The target is large ribosomal subunit protein uL14 from Methanocorpusculum labreanum.

Target sequence: MKGLTSKIPRALQTGSKMVCADNTGARVVQIVSVFGYHGVKNRQPKMGLGDLATVTVKKGTPDMKRKLVRAVVVRQKKEFRRPNGLRVSFEENAMILLNENGDPRGTDIKGPVAREVAERFPKVGSMATIII

Starting nanobody binder, numbered sequentially along the chain: QVQLVESGGGSAQPGGSLRLSCAVSGSTLKIYILGWFRQAPGKQRELVARIIVKNDITNYADSVKGRFTISRDNGWNTVYLQSNSLKPEDSAVYYCNVYARREGSHEAYDYWGQGTQVTVSS

Here is the predicted structure of the unmutated complex.
Amino acid sequence: MKGLTSKIPRALQTGSKMVCADNTGARVVQIVSVFGYHGVKNRQPKMGLGDLATVTVKKGTPDMKRKLVRAVVVRQKKEFRRPNGLRVSFEENAMILLNENGDPRGTDIKGPVAREVAERFPKVGSMATIII
Amino acid sequence: QVQLVESGGGSAQPGGSLRLSCAVSGSTLKIYILGWFRQAPGKQRELVARIIVKNDITNYADSVKGRFTISRDNGWNTVYLQSNSLKPEDSAVYYCNVYARREGSHEAYDYWGQGTQVTVSS
Repeated sequence: MKGLTSKIPRALQTGSKMVCADNTGARVVQIVSVFGYHGVKNRQPKMGLGDLATVTVKKGTPDMKRKLVRAVVVRQKKEFRRPNGLRVSFEENAMILLNENGDPRGTDIKGPVAREVAERFPKVGSMATIII
Repeated sequence: QVQLVESGGGSAQPGGSLRLSCAVSGSTLKIYILGWFRQAPGKQRELVARIIVKNDITNYADSVKGRFTISRDNGWNTVYLQSNSLKPEDSAVYYCNVYARREGSHEAYDYWGQGTQVTVSS
């Protein structure tokens, strides 16, 4: 029948800024580098929902500002399609911060988390208020 | 000090059943995930089943789907694994796992039990 996984367009890149949705004290982050990019030469790495990056904290509490931290995209504005034909988009791009071992750095997430992220990252899903 | 104590392991015949229990005690915890992992000799520890506290969603390894059931008490102090239709391939040390944070902490951790042996005769 149809594929069982969503197709996620990669619209985010180095330099992209977005909301940090967790309770770590970070408010706005900027992508510095994308994890595991295997793109062709001379092409800027792109990423999307559920992808990992190193970010710098641009706005937040004093202890969080200017830190370089691992993060994962939990919401994206760019529309994507699910296997059942449903089209989904979020009103904003958002990330949450991770520890070096890939676990959430915070303990709570504000706003919805995409189902695809919660399925791939159960610990992130366990902290989400709403999974869409 | 957080303590996880597994019980209910032992020997079984093929097709038999065992019910594993894990008691969680010590500190006051906000628990996010309760789970069972297992490790057979010479193999890596693998997920068997987990339950997500917020929404009671469960996940099972393909090798145990339809045979094993994870459950918990209302207070989340005990997690169970009902293991039916046991096969020799299910022989392993079974570990209780809790992903949680201590009250007042801003960090969550994985906590592990000492393990309980399950042996299914061939």

All structures and binding outcomes here are predictions from computer models of the complex, not measurements.

The first trial was Y32→I, in the binder's CDR1. The tyrosine hydrogen-bonded to the backbone of the target's T107 and rested against S126 and M127 in a target helix. The swap was predicted to weaken binding sharply, so the starting design remained the reference, the best design so far. The variant could not be placed reliably on the target. Isoleucine has neither a ring nor a hydroxyl, so it probably could not link the helix to the T107 loop.

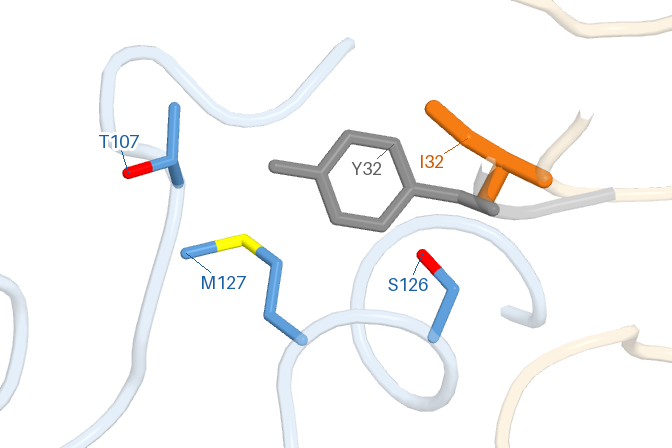
Y32→I beside target T107, S126 and M127, with the old side chain in gray, the new one in orange and target residues in blue. Only one of the repeated predictions is pictured each time, with dashes for its possible hydrogen bonds; the discussion ignores those that don't recur across predictions.

Next came A108→G in CDR3, where the alanine only grazed the target's M127. Predicted binding fell steeply, and the alanine stayed. No trustworthy binding pose emerged. So light a contact hardly explains this, though glycine's extra backbone freedom may have loosened the loop.

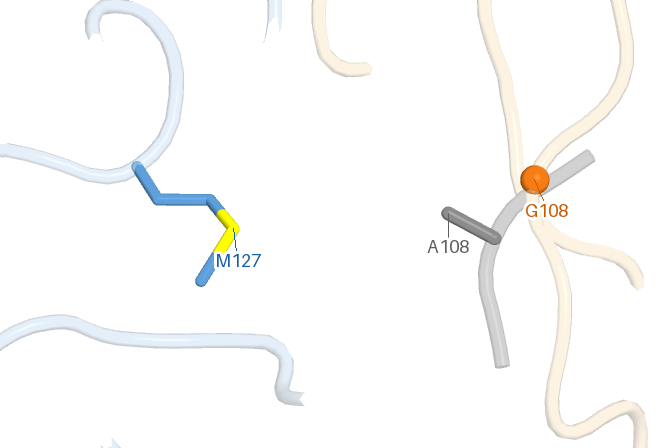
A108→G next to the target's M127.

Trial 3, Y99→Q, replaced a CDR3 tyrosine that lay against K123 and M127 of the target helix. This was predicted to weaken binding greatly and was dropped. The model found no convincing placement. An aromatic ring offers a broad face to methionine and to the hydrocarbon stem of lysine, which a flexible, polar glutamine probably could not match.

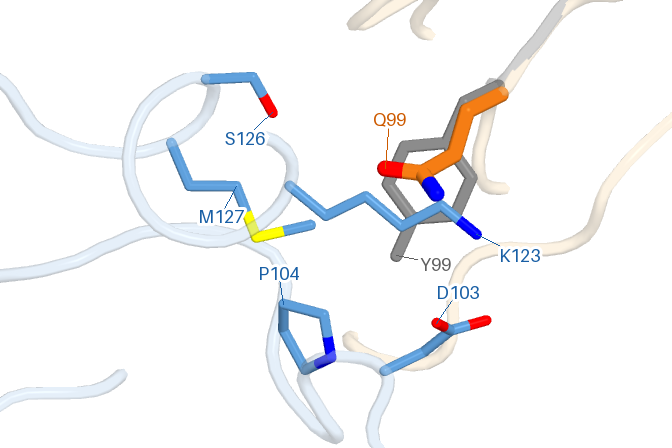
Y99→Q, laid onto the earlier design's pose, with target D103, P104, K123, S126 and M127.

In trial 4, I33→F changed a CDR1 residue nestled against the target's P122, K123 and S126. A large loss of binding was predicted, leaving the reference as it was. The variant's position on the target was uncertain. Phenylalanine is hydrophobic too, but its larger, flat ring may not fit a spot that suited isoleucine's shape.

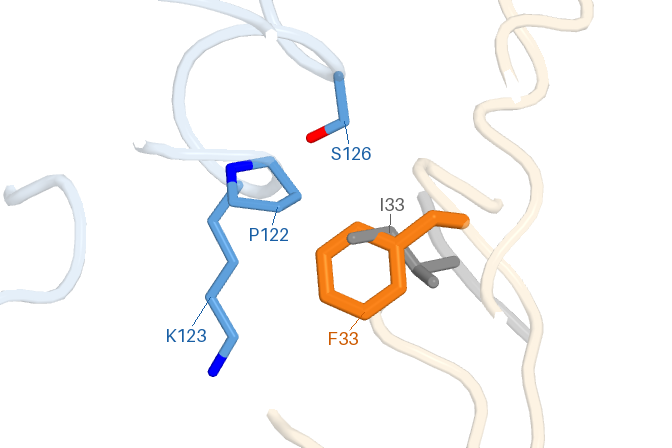
I33→F among target residues P122, K123 and S126.

Trial 5 made the swap H106→N in CDR3, where the histidine brushed R105 and T107 in a target loop. It was predicted to strengthen binding, and the variant became the reference. The asparagine lightly touched the same residues and also the target's G106. These faint contacts explain little, but a compact, polar side chain may sit more comfortably beside that loop.

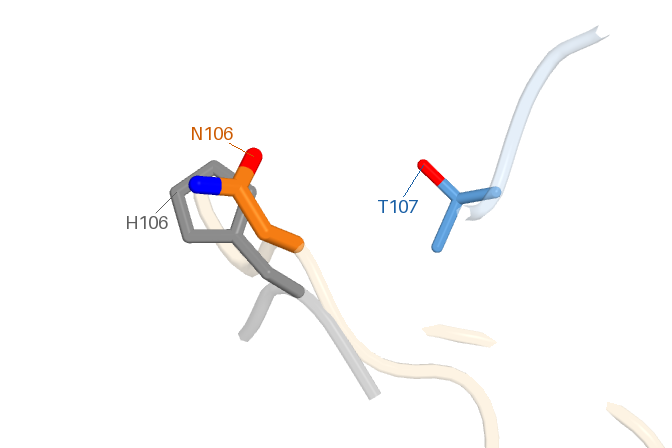
H106→N near the target's T107.

Trial 6 returned to the binder's Y99, the ring against target K123 and M127, with Y99→H. Binding was predicted to be far weaker, so the tyrosine was retained. The histidine variant had no dependable pose. Aromatic character alone was apparently not enough, perhaps because histidine's ring is smaller and more polar.

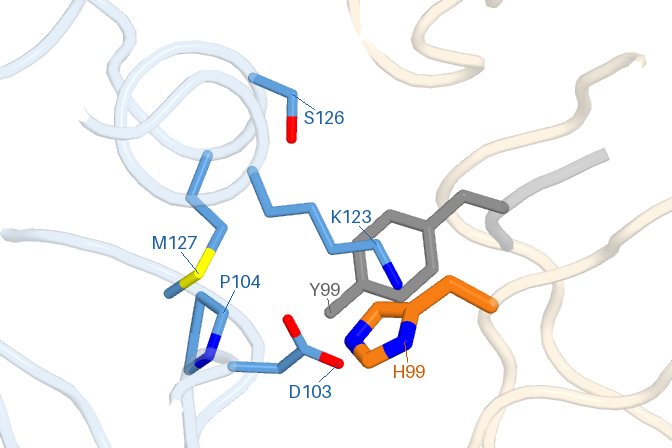
Y99→H with target D103, P104, K123, S126 and M127.

With Y32→F, trial 7 removed only the hydroxyl from the binder's tyrosine. In the current reference, that residue hydrogen-bonded to the target's T107 backbone and leaned on T107, S126 and M127. The swap was predicted to weaken binding and was not kept. Phenylalanine still met S126 and M127 but lost both the bond and the contact with T107. A hydrogen bond from the binder's K54 to the target's A128 backbone also disappeared. Since isoleucine had fared much worse here, the ring likely provided the main support, with the hydroxyl adding a hold on the loop.

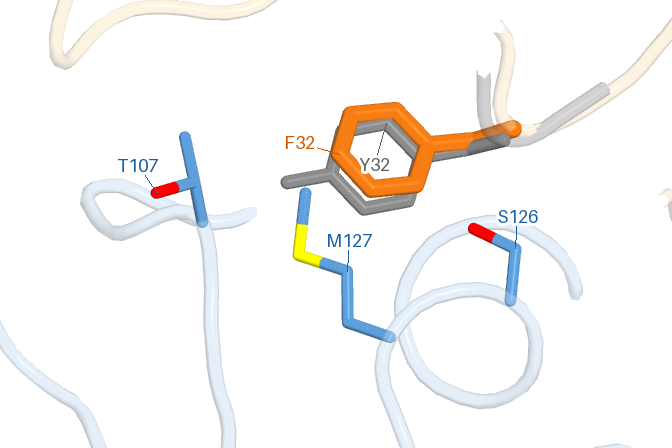
Y32→F alongside target T107, S126 and M127.

Trial 8 was S105→Y, at a CDR3 serine that just reached the target's T107. Predicted binding was essentially unchanged, and the reference kept its serine. The tyrosine made no consistent contact with the target. It probably pointed toward solvent, where added bulk would neither help nor interfere.

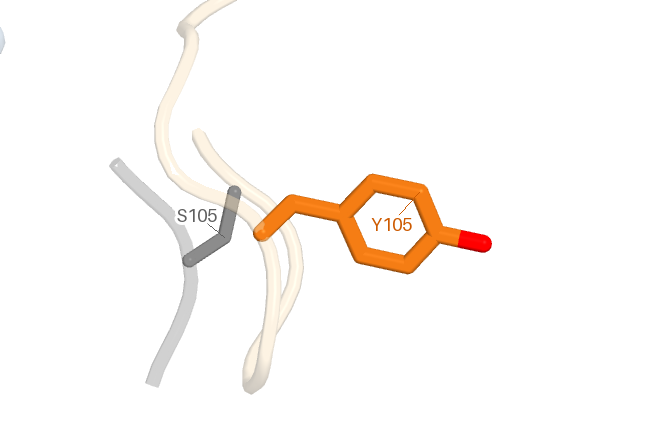
S105→Y, with no target residue close enough to be drawn.

One position along, trial 9 tried N106→Y, replacing the asparagine that skimmed the target's R105, G106 and T107. The prediction was for much weaker binding, and asparagine stayed. The complex could not be modelled with confidence. Tyrosine may have crowded the target loop, which would fit the earlier preference for asparagine over the larger histidine.

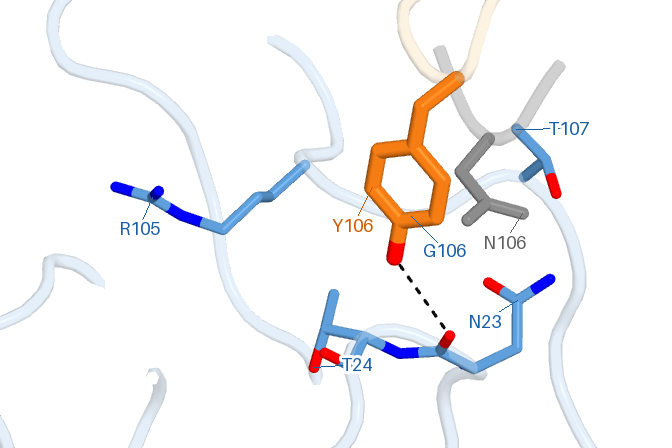
N106→Y with target N23, T24, R105, G106 and T107.

In trial 10, Y99→V put a short, branched side chain in place of the binder ring that covered target K123 and M127. It was predicted to weaken binding severely and was set aside. No reliable pose was found. Valine is hydrophobic, but it was probably too short to span the surface that tyrosine did.

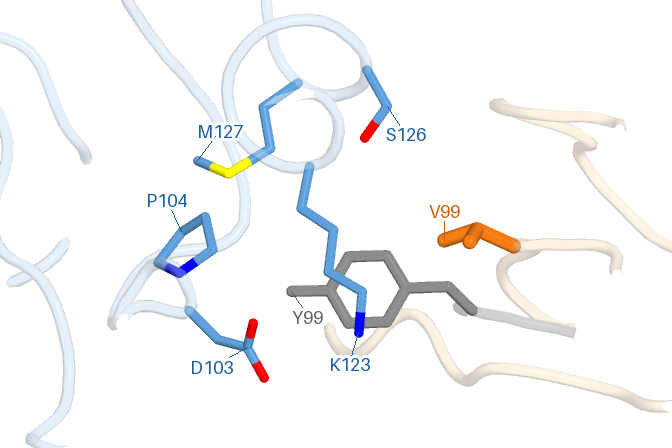
Y99→V amid target D103, P104, K123, S126 and M127.

Trial 11, R101→K, exchanged one positive residue for another in CDR3, where the arginine lay against the target's T107. Stronger binding was predicted, so K101 joined N106 in a new reference. The lysine touched T107 just as arginine had, and the contacts therefore did not account for the gain. Its slimmer tip may simply have been easier to accommodate.

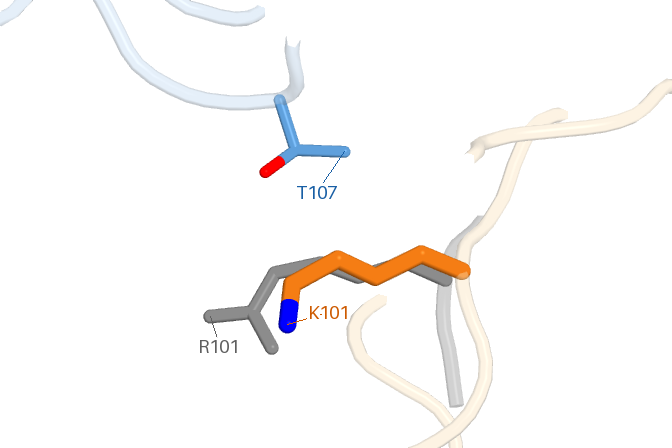
R101→K beside the target's T107.

The swap in trial 12 was Y32→G, which deleted the binder side chain bonded to the target's T107 backbone and resting on S126 and M127. Predicted binding dropped heavily, and Y32 was kept. The variant had no well-defined place on the target. Glycine presumably left a gap and made CDR1 more flexible, in keeping with the need for a ring suggested by isoleucine and phenylalanine.

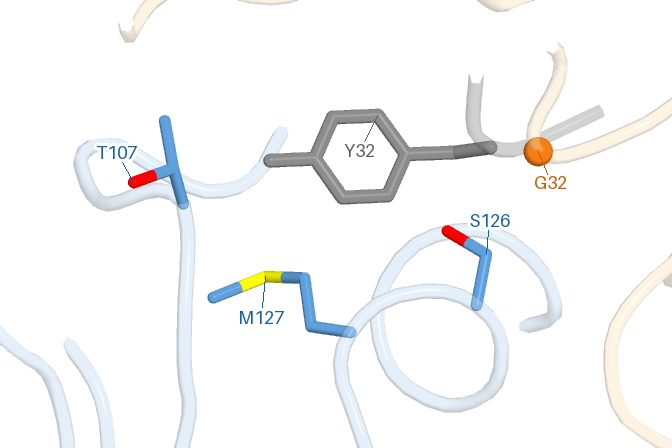
Y32→G with target T107, S126 and M127.

Trial 13 tested Y99→K, again at the binder tyrosine lying across target K123 and M127. This was predicted to weaken binding by a wide margin, and the reference stood. The model could not settle on a pose. A positive charge near the target's K123 may have been unfavorable, but neutral glutamine and valine had also fared badly, as had histidine. The simplest shared explanation was the loss of tyrosine's large ring.

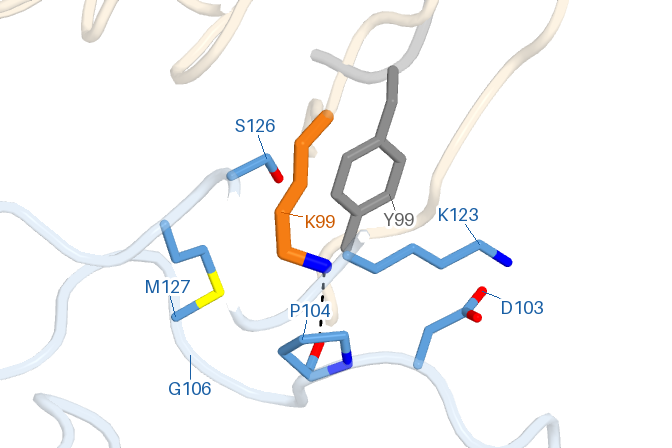
Y99→K with target D103, P104, G106, K123, S126 and M127.

For trial 14, N106→V replaced the binder asparagine at the edge of the target's R105, G106 and T107. The swap was predicted to weaken binding substantially and was discarded. Valine grazed the very same residues, so the contacts did not explain the loss. Small size was apparently insufficient. Asparagine's polarity may matter, or its ability to adopt backbone turns that a β-branched residue such as valine resists.

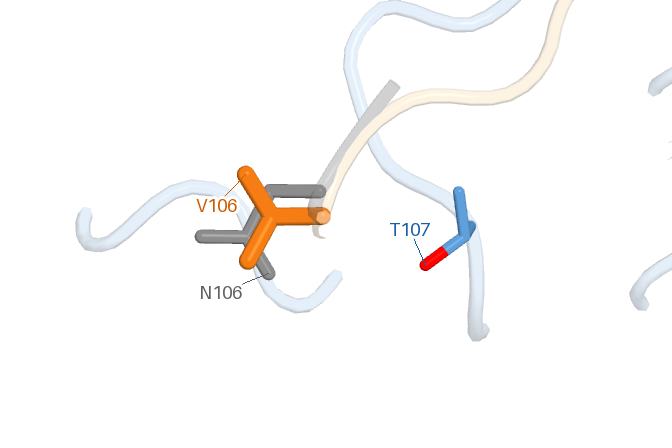
N106→V close to the target's T107.

Trial 15 moved to CDR2 with K54→M. By this stage the lysine only rested against the target's A128, without the backbone hydrogen bond it had made in the starting design. The swap was predicted to strengthen binding and was carried into the reference. Methionine kept the A128 contact and also reached the target's S126, T129 and I131. A flexible, uncharged side chain probably suited this partly hydrophobic stretch better than lysine, whose charge is costly to bury.

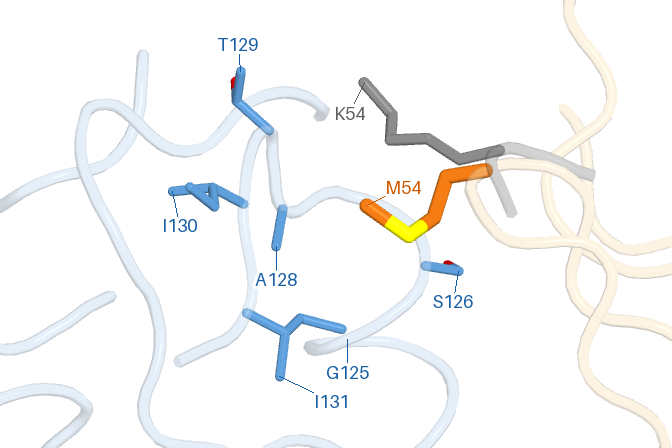
K54→M with target G125, S126, A128, T129, I130 and I131.

Trial 16, I33→V, trimmed one carbon from the CDR1 isoleucine that sat against the target's P122, K123 and S126. Far weaker binding was predicted, and isoleucine was retained. The variant yielded no credible pose. With both a larger and a smaller hydrophobic residue disfavored, this position seemed to demand a close match in shape.

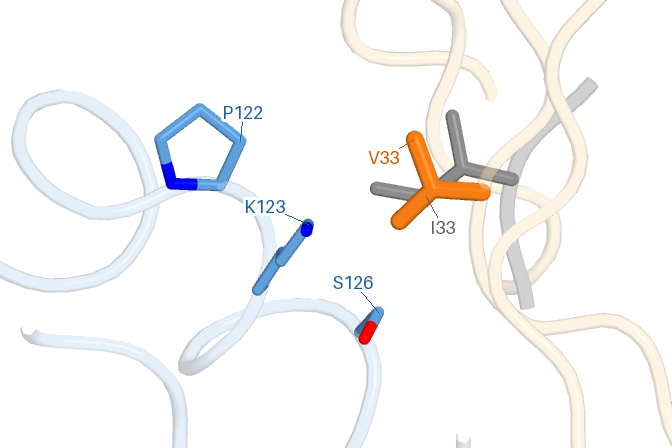
I33→V against target P122, K123 and S126.

The best design overall was the one from trial 15, combining H106→N, R101→K and K54→M. It was predicted to bind much more strongly than the starting nanobody, and its interface was modelled with confidence.

Final sequence: QVQLVESGGGSAQPGGSLRLSCAVSGSTLKIYILGWFRQAPGKQRELVARIIVMNDITNYADSVKGRFTISRDNGWNTVYLQSNSLKPEDSAVYYCNVYAKREGSNEAYDYWGQGTQVTVSS

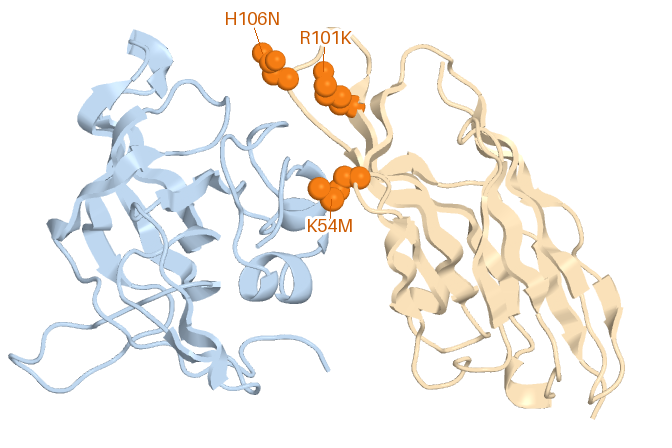
The whole final complex, with the target in pale blue, the binder in pale orange and the side chains that differ from the start as orange spheres.

The predictions favor a binder that fits closely over the target helix bearing P122, K123, S126 and M127 while reaching the loops nearby. Binder positions 32, 33 and 99 appear to carry that interface. Position 32 prefers tyrosine, with its ring on S126 and M127 and its hydroxyl bonded to the T107 backbone. Position 33 prefers isoleucine against P122, K123 and S126, and position 99 a large tyrosine ring over K123 and M127. The binder's R50 and I52 add contacts with P122 and S126, and its D110 forms a salt bridge with K123 despite lying near the like-charged target D103, but none of these was varied.

Around that core, the models favor a flexible hydrophobic residue such as methionine at binder position 54, facing the target's A128, T129 and I131. Beside the target's T107 loop, they favor lysine over arginine at 101 and a compact, polar asparagine at 106, while position 105 accepted serine or tyrosine about equally. They argue against replacing either core tyrosine, resizing I33, putting a bulky or β-branched residue at 106, or introducing glycine at 108.